# Designing a Minibinder for a Bacterial 3-Oxoacyl-[Acyl-Carrier Protein] Reductase

The target is 3-oxoacyl-[acyl-carrier protein] reductase from bacteria.

Target sequence: MVNNAGLNLDQLLPLTNDEDIDRILNLNIGSVIKLTRNVSRVMLKQNSGSIVNISSIIGSRGFKGTSVYSASKAALDGLTRSLARELGSKGIRVNSLAPGFVDTDMTKNMPEKQKSQIIRRTPMGRLGETDDMTGLVRFLLSPESSFMTGQTIAIDGGLTC

Starting binder sequence: GLPPRVEVVKDDDGNAIFVIRVAFNADGTVSEPRERPEARPGEPPRPDLVLLIPVDLAKSPKAAREALAFVRFWIRIVEKVVEEANS

Folding the sequences together gives this model.
Amino acid sequence: MVNNAGLNLDQLLPLTNDEDIDRILNLNIGSVIKLTRNVSRVMLKQNSGSIVNISSIIGSRGFKGTSVYSASKAALDGLTRSLARELGSKGIRVNSLAPGFVDTDMTKNMPEKQKSQIIRRTPMGRLGETDDMTGLVRFLLSPESSFMTGQTIAIDGGLTC
Amino acid sequence: GLPPRVEVVKDDDGNAIFVIRVAFNADGTVSEPRERPEARPGEPPRPDLVLLIPVDLAKSPKAAREALAFVRFWIRIVEKVVEEANS
């Protein structure tokens, strides 16, 4: 899988072959679990850490044509919850940040009708940008969020509220 | 080149995983990326941010460009977090 934000919007599950299913799952969740395991081992030695998983609103609110991708992102949020319970007593926090649709070169190529529909459905009336994300990422990494773990936090301009 | 905080790791199937690491020092600044795979003795522990962005580079050139645009979006976010921390 190439894009976490919806490159497979038009790929219905009955039309998705085994190779694509396996590739998306192995890449988006399998490899991520293995690398997260290594990171957690270091944090356990320190009795400290904050892990922020980059999820997607698609993992909690379905969109047509994204079933396998959505499953992989929901699995990531499940990993967040389970690791938070395992690691919390060691001072390690685990949270998911779930972005909505963001303004990238990818969304420039999205059909204008589809983009306009997303914007109209978004209470804040626009796509997300990098400046929308930085404060939350910094907050989740900092001691100011020391009592937050196991959470999936949507940052989507209200799209999925 | 890749930004200094970004590494590419290949998984068993040859897919690229972009790894972005950020580690805060005790004074709230961000340490240099090539100095800290693990916490040093006597240094207070700080959380690491690790972003894992899997990319299938074997797909079409269009799909690869779109995946890299998403990676660049997150790289920009991390760079801003580092910049604010070190200001």

All structures and outcomes here are computed, not measured: they are predictions of binding, taken from how a model judged each interface.

## Glutamine in place of Pro54, methionine in place of Ala67, glutamine in place of Val81

The first mutant changed strand 4 at Pro54 and helix 1 at Ala67 and Val81. It ranked worse than the reference, which at this point was the starting design. In the reference, Pro54 packed on the target's Leu27, and Val81 on the target's Thr134, Val137 and Arg138; Ala67 had no steady contact. The model could not place the mutant confidently, so no new contacts can be read. Polar glutamine probably suits the nonpolar surfaces of Leu27 and Val137 poorly. The reference was unchanged.

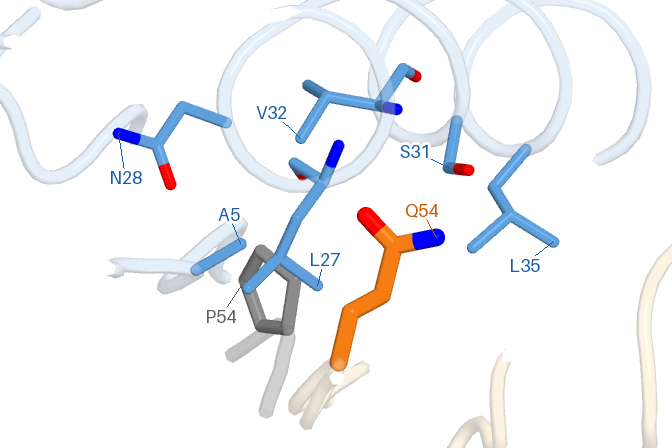
Glutamine (orange) in place of the binder's Pro54 (gray), with the target's Leu27, Asn28, Ser31 and Leu35 among the residues in blue. The close-ups each come from a single predicted structure, whose polar contacts are dashed; only those that persist from model to model count as bonds in the text.

## Glutamine in place of Asp12, tryptophan in place of Ile17, glutamate in place of Ile77

These changes fell on strand 1, strand 2 and helix 1, and together they were predicted to weaken binding. Asp12 had made no steady contact. Ile17 had packed on the target's Leu35, and Ile77 on its Thr130, Met133, Thr134 and Val137. No trustworthy arrangement emerged for the mutant. One likely cost is the negative charge of glutamate, brought to a site where isoleucine had met Met133 and Val137. The reference stayed as it was.

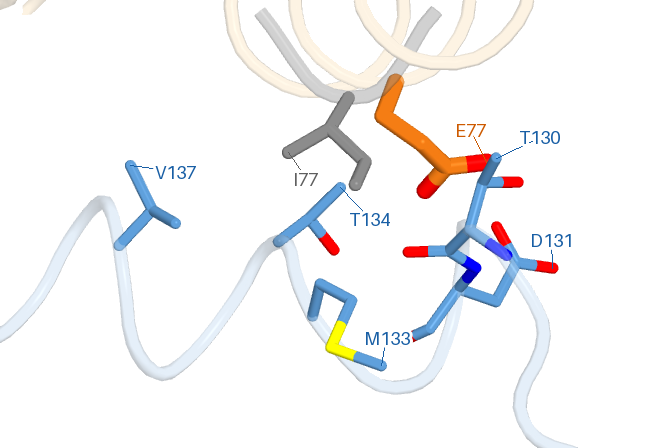
Glutamate in place of the binder's Ile77, laid onto the earlier design's pose, with the target's Thr130, Asp131, Met133, Thr134 and Val137.

## Alanine in place of Phe24, lysine in place of Leu49, glutamate in place of Pro54

Here the changes were on strand 2 (Phe24) and strand 4 (Leu49 and Pro54). The mutant was predicted to be deleterious. Phe24 and Leu49 had both packed on the target's Leu141, while Pro54 had packed on its Leu27. The mutant's pose was too uncertain to show what replaced those contacts. A plausible reason is that charged lysine and glutamate are poor partners for leucines. The reference was kept.

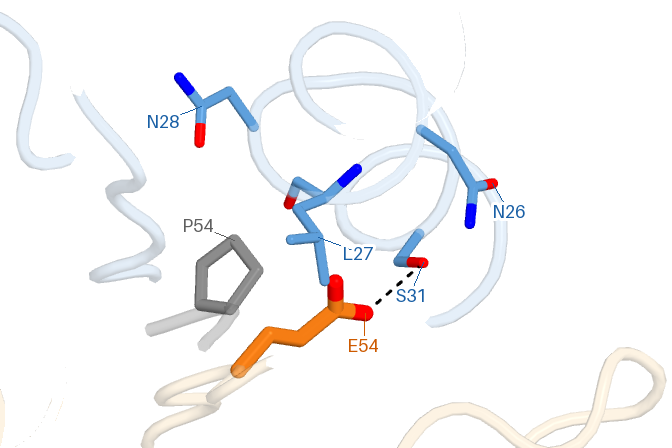
Glutamate in place of the binder's Pro54, with the target's Asn26, Leu27, Asn28 and Ser31.

## Leucine in place of Asp11, isoleucine in place of Leu51, valine in place of Ile77

This mutant changed strand 1, strand 4 and helix 1, and it ranked better than the reference. Asp11 had hydrogen-bonded to the target's Ser31; Leu11 packed on that serine instead. Ile51 packed on the target's Ile54, which Leu51 had only grazed. Val77 kept all four of Ile77's contacts: Thr130, Met133, Thr134 and Val137.

The pose also shifted. The binder's Val9 gained packing on the target's Leu35, and Ile17 on its Ser31 and Val32, while Pro45 lost packing on Ser48 and Asp56 lost packing on Arg23. The added nonpolar contact may have helped, but the three changes cannot be credited separately. All three were carried into the new reference.

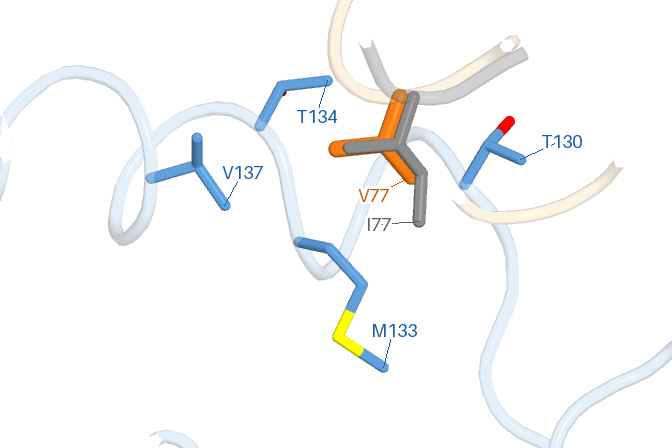
Valine in place of the binder's Ile77, with the target's Thr130, Met133, Thr134 and Val137.

## Leucine in place of Phe24, isoleucine in place of Leu49, serine in place of Arg72

With changes on strands 2 and 4 and helix 1, this mutant was predicted to be about neutral. Leu24 still packed on the target's Leu141, exchanging a contact with Pro143 for one with Ser142. Ile49 also held Leu141, but met Ser50 rather than Val52. Arg72 had only skimmed the target's Asp105, and Ser72 made no steady contact. The likeliest reading is that similar nonpolar side chains preserved the hold on Leu141. None of the changes was carried forward.

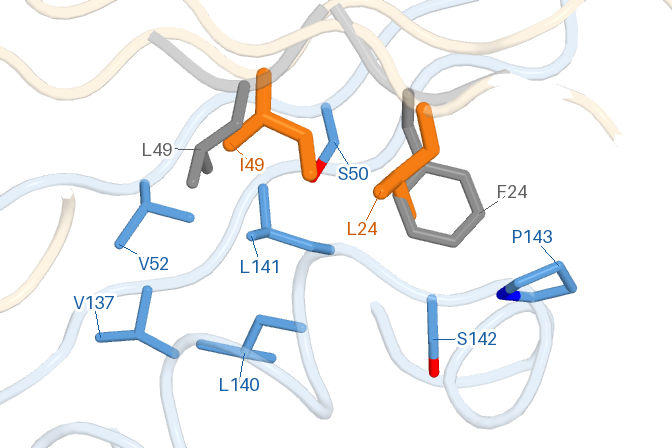
Isoleucine in place of the binder's Leu49 and leucine in place of its Phe24, with the target's Ser50, Val52, Leu141, Ser142 and Pro143 among the residues shown.

## Aspartate in place of Leu11, lysine in place of Leu52, proline in place of Arg72

The first change restored the starting residue on strand 1; the others altered strand 4 and helix 1. The mutant was predicted to weaken binding by a large margin. Leu11 had packed on the target's Ser31, and Leu52 on its Leu35 and Thr36, while Arg72 lay only at the edge of contact with Asp105. The model offered no dependable pose. Placing lysine's charge against Leu35 may have been costly, though the other changes could have contributed. The reference remained in place.

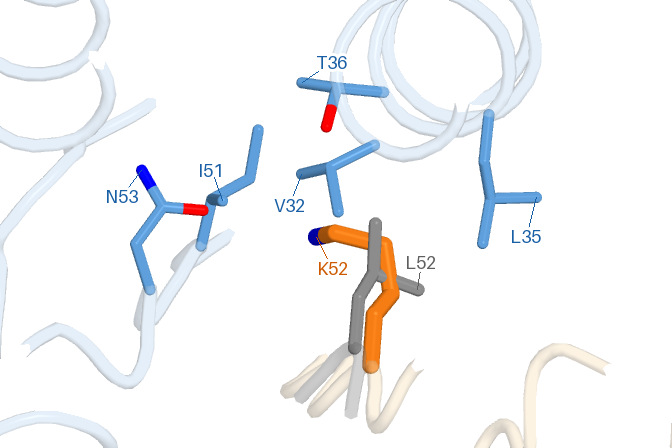
Lysine in place of the binder's Leu52, with the target's Val32, Leu35, Thr36, Ile51 and Asn53.

## Leucine in place of Pro45, histidine in place of Asp48, asparagine in place of Val77

This mutant changed a loop, the start of strand 4 and helix 1, and it ranked far worse. Leu45 had the same marginal contacts as Pro45, with the target's Gln46 and Ser48. His48 kept the backbone pairing with Ser50 and added a hydrogen bond to Gln46. Asn77 gained a hydrogen bond to the backbone of Thr130, but lost packing on Thr134 and Val137. Nearby, the binder's Lys80 lost its hydrogen bond to Thr130 and its packing on Thr134. Asparagine's polarity probably fits this largely nonpolar site less well than valine. The reference did not change.

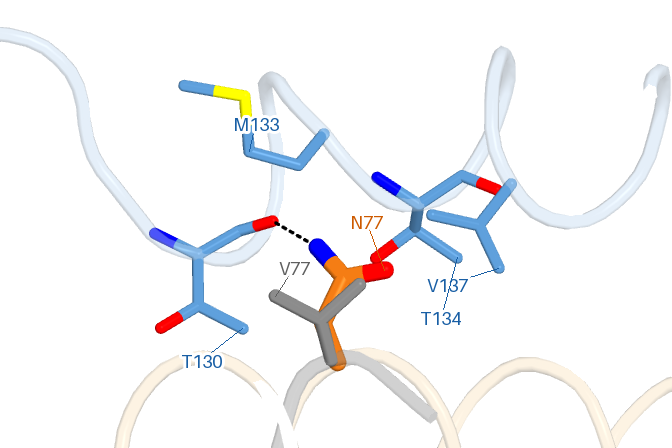
Asparagine in place of the binder's Val77, with the target's Thr130, Met133, Thr134 and Val137.

## Isoleucine in place of Pro37, glutamate in place of Leu49, isoleucine in place of Val55

One loop change and two strand 4 changes gave a mutant that ranked worse. Position 37 had no steady contact before or after, and position 55 stayed at the fringe of the target's Leu27. Leu49 had packed on Val52 and Leu141; Glu49 kept only Leu141. A charged group beside that leucine is a reasonable suspect. The reference was retained.

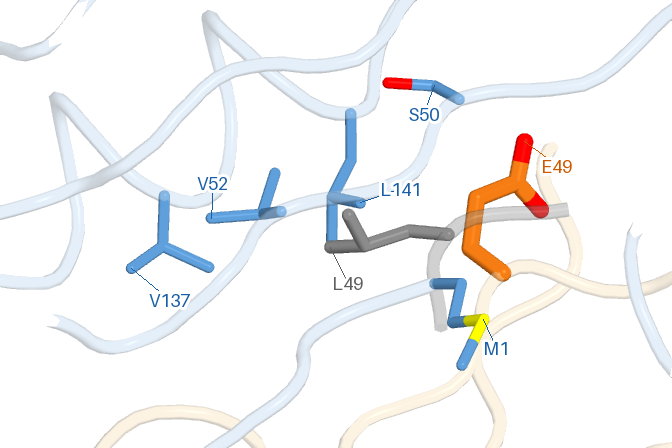
Glutamate in place of the binder's Leu49, with the target's Met1, Ser50, Val52, Val137 and Leu141.

## Isoleucine in place of Ala16, threonine in place of Ile51, leucine in place of Trp74

The changes sat on strand 2, strand 4 and helix 1, and the mutant was predicted to weaken binding. Ile16 touched the target's Leu27 as lightly as Ala16 had. Thr51 still packed on Ile54 and added a hydrogen bond to the backbone of Val52. Leu74 kept Ile54 but lost Leu97, Pro99 and Met133, contacts that the larger tryptophan had reached. The binder's Ile17 also lost Val32. The lost packing may explain the result, but no single change can be blamed. The reference stood.

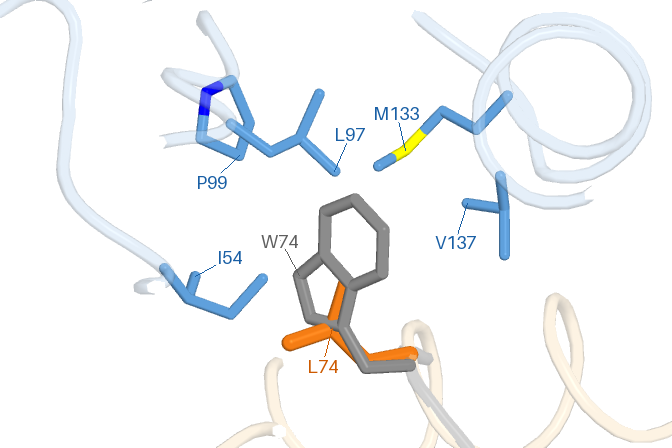
Leucine in place of the binder's Trp74, with the target's Ile54, Leu97, Pro99, Met133 and Val137.

## Tyrosine in place of Asp13, arginine in place of Pro47, methionine in place of Leu49

Two loop changes and one on strand 4 made up this mutant, which was predicted to strengthen binding by a large margin. Asp13 had barely met the target's Asn26; Tyr13 packed on both Arg23 and Asn26. Pro47 had made only slight contact with Ser48 and Gly49, whereas Arg47 packed on Pro143. Met49 kept Val52 and Leu141 and added Ser50.

Elsewhere, the binder's Val30 gained Leu141, and Leu52 gained backbone pairing with Val52 and Ile54. Packing was lost from Asn15 to Leu27, Leu52 to Thr36 and Pro54 to Asn28. The larger side chains at 13 and 47 probably helped by covering more of the target, but the shares are unknown. All three changes entered the new reference.

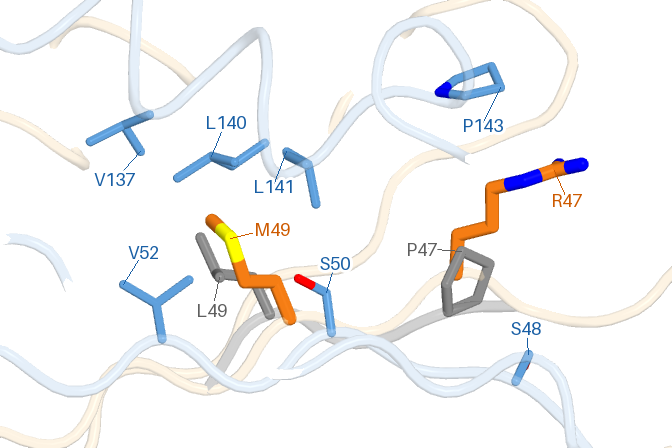
Methionine in place of the binder's Leu49 and arginine in place of its Pro47, with the target's Ser50, Val52, Leu141 and Pro143 among the residues shown.

## Arginine in place of Lys59, methionine in place of Arg72, arginine in place of Val81

This mutant, changed in a loop and twice on helix 1, ranked far worse. Lys59 had formed a salt bridge with the target's Asp10; Arg59 instead hydrogen-bonded to Asn8 and lay near the like-charged Arg23. Met72 lost Arg72's salt bridge with Asp105. Arg81 kept packing on Arg138 but lost Thr134 and Val137. Packing also disappeared between the binder's Val30 and Leu141, Ala69 and Met106, and Phe70 and Val102. Repulsion between Arg81 and the target's Arg138 is one likely contributor. The reference was left alone.

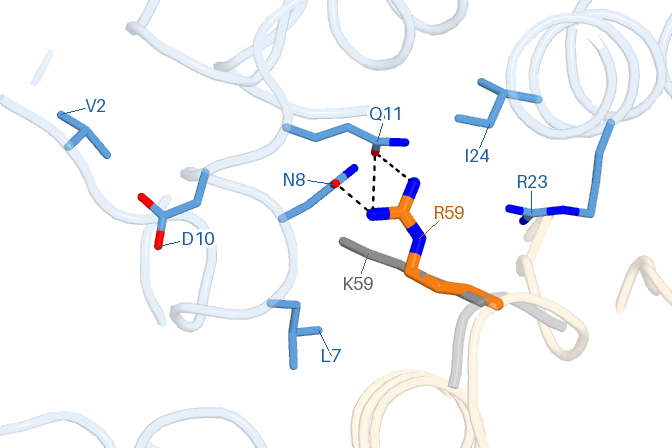
Arginine in place of the binder's Lys59, with the target's Asn8, Asp10, Arg23 and Ile24 among the residues shown.

## Tryptophan in place of Tyr13, valine in place of Lys59, tryptophan in place of Val77

Two loop positions and one on helix 1 were changed, and the mutant was predicted to be strongly deleterious. Tyr13 had packed on the target's Arg23 and Asn26, Lys59 had paired with Asp10, and Val77 had packed on Thr130, Met133, Thr134 and Val137. The prediction was too unsure of the new pose to compare contacts. Tryptophan is much larger than valine and may have been too bulky at 77. The reference carried on unchanged.

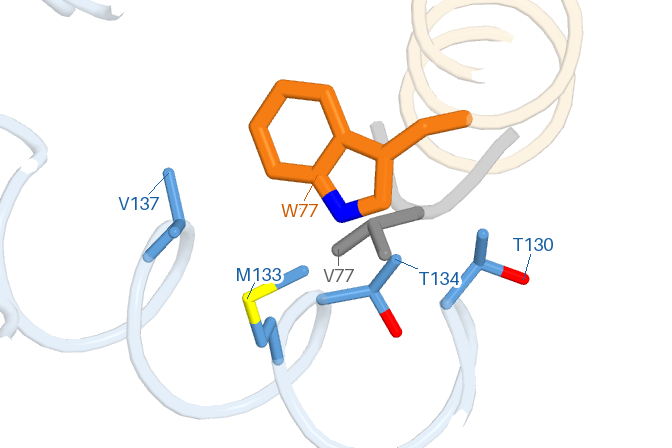
Tryptophan in place of the binder's Val77, with the target's Thr130, Met133, Thr134 and Val137.

## Leucine in place of Met49, alanine in place of Glu66, methionine in place of Trp74

With one change on strand 4 and two on helix 1, this mutant ranked about level with the reference. Leu49 matched Met49's contacts with the target's Ser50, Val52 and Leu141. Ala66 kept Met106 but lost Met1. Met74 kept Met133 but lost Ile54, Leu97 and Pro99. The binder's Leu52 gained Thr36, while Arg72 lost its salt bridge with Asp105 and Phe73 lost Gly128. The contacts do not explain why these losses carried so little predicted cost. The reference was kept.

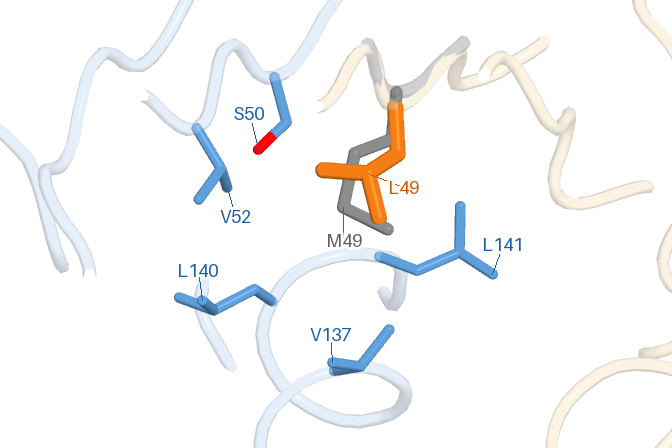
Leucine in place of the binder's Met49, with the target's Ser50, Val52, Val137, Leu140 and Leu141.

## Aspartate in place of Tyr13, arginine in place of Leu52, alanine in place of Glu66

This mutant restored the starting residue at loop position 13 and changed strand 4 and helix 1. It was predicted to weaken binding greatly. Asp13 barely reached the target's Asn26 and lost Arg23. Arg52 still packed on Leu35, but hydrogen bonds to Thr36 and Asn53 replaced the backbone pairing with Val52 and Ile54. Ala66 kept Met106 and lost Met1, as it had in the neutral mutant.

The binder's Asn15 gained Leu27 and Met49 gained Val137, while Ile17 lost Val32 and Phe24 lost Ser142 and Pro143. Arginine's charge beside Leu35 may have hurt, but the loss of Tyr13 is not separable from it. The reference held.

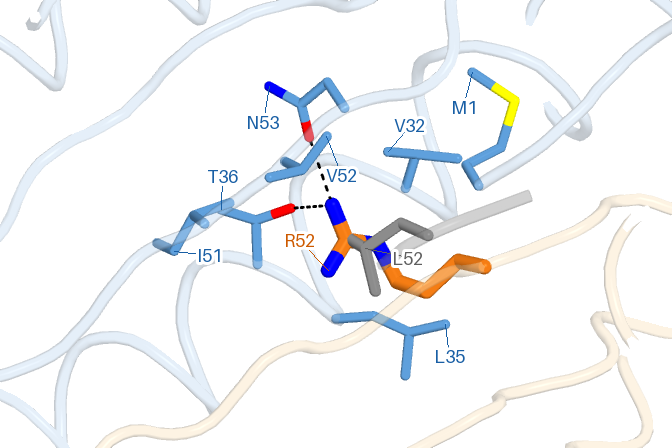
Arginine in place of the binder's Leu52, with the target's Leu35, Thr36, Val52 and Asn53 among the residues shown.

## Glutamate in place of Ile51, arginine in place of Lys59, arginine in place of Phe70

Strand 4, a loop and helix 1 were changed here, and the mutant ranked far worse. Ile51 had packed on the target's Ile54, Lys59 had paired with Asp10, and Phe70 had packed on Asn4, Ile54, Pro99 and Val102. The mutant's placement was not reliable enough to interpret. Charges at 51 and 70, where nonpolar side chains had met Ile54, were probably unfavorable. The reference was not replaced.

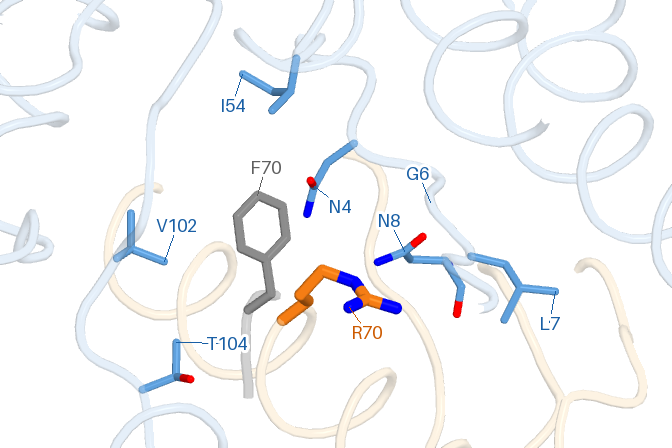
Arginine in place of the binder's Phe70, with the target's Asn4, Ile54, Val102 and Thr104 among the residues shown.

## Leucine in place of Pro37, methionine in place of Phe70, arginine in place of Lys80

One loop change and two on helix 1 produced a mutant predicted to bind far more weakly. Pro37's backbone had hydrogen-bonded to the target's Gln46; Leu37 packed on Val42 instead. Met70 kept Val102 but lost Asn4, Ile54 and Pro99. Arg80 retained the salt bridge with Asp131 and packing on Thr134, but lost its contacts with Thr130.

The binder's Asn15 gained Leu27, while Val9 lost Leu35, Val22 lost Leu141 and Phe24 lost Ser142. Methionine lacks phenylalanine's aromatic ring, which may account for part of the decline. The reference remained the best design.

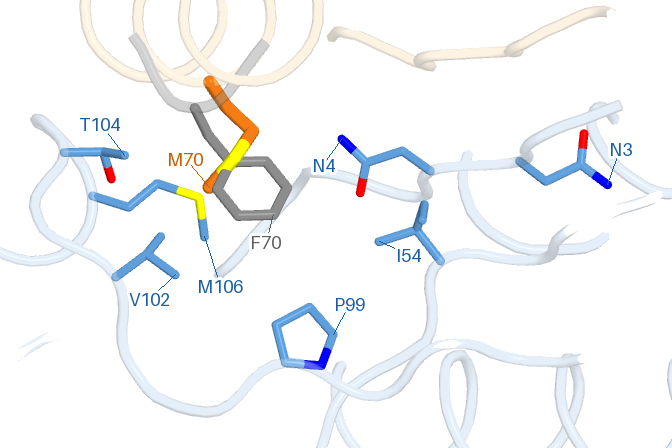
Methionine in place of the binder's Phe70, with the target's Asn4, Ile54, Pro99 and Val102 among the residues shown.

## The best design

The best design carried six changes from the start: Leu11, Tyr13, Arg47, Met49, Ile51 and Val77. It was predicted to bind far more strongly than the starting design, with a confidently modelled interface.

Final binder sequence: GLPPRVEVVKLDYGNAIFVIRVAFNADGTVSEPRERPEARPGEPPRRDMVILIPVDLAKSPKAAREALAFVRFWIRVVEKVVEEANS

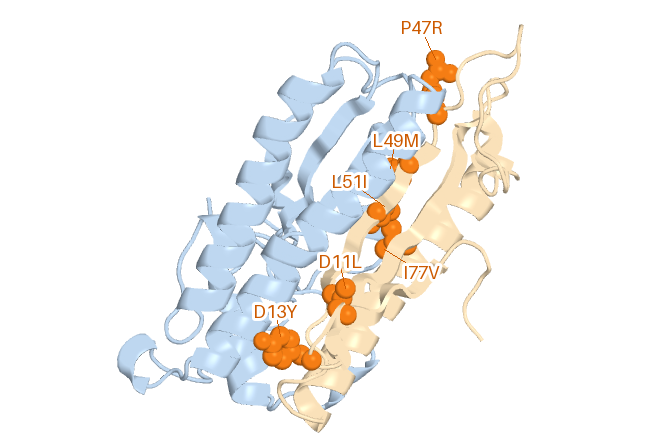
The whole final complex, with the target in pale blue, the binder in pale orange and the side chains that differ from the start as orange spheres.

## What this target wants from a binder

The predictions favor a nonpolar strand 4. Position 49 accepted leucine, isoleucine or methionine near the target's Leu141, while lysine and glutamate appeared only in mutants that ranked worse. Leucine at 52, facing Leu35, and proline at 54, facing Leu27, also look worth keeping: every mutant with a polar or charged replacement there lost ground.

On helix 1, position 77 favors a mid-sized nonpolar side chain. Isoleucine and valine served; glutamate, asparagine and tryptophan came with losses. Phenylalanine at 70 and valine at 81 are also favored, though their replacements were always tested alongside other changes. Trp74 is less clear-cut: leucine appeared in a weaker mutant, methionine in a neutral one.

Charge seems useful where it meets its opposite: Lys59 with the target's Asp10, Lys80 with Asp131, and Asp56 with Arg23. Arg72's pairing with Asp105 looks less essential, since one neutral mutant lacked it. At the loop positions, Tyr13 and Arg47 are favored as part of a successful trio, not as proven individual gains.

The main things to avoid are charges placed against the target's leucines and isoleucines, arginine at 81 near the target's Arg138, and oversized side chains at 77. Because changes came in threes, these remain predicted tendencies, best checked one change at a time.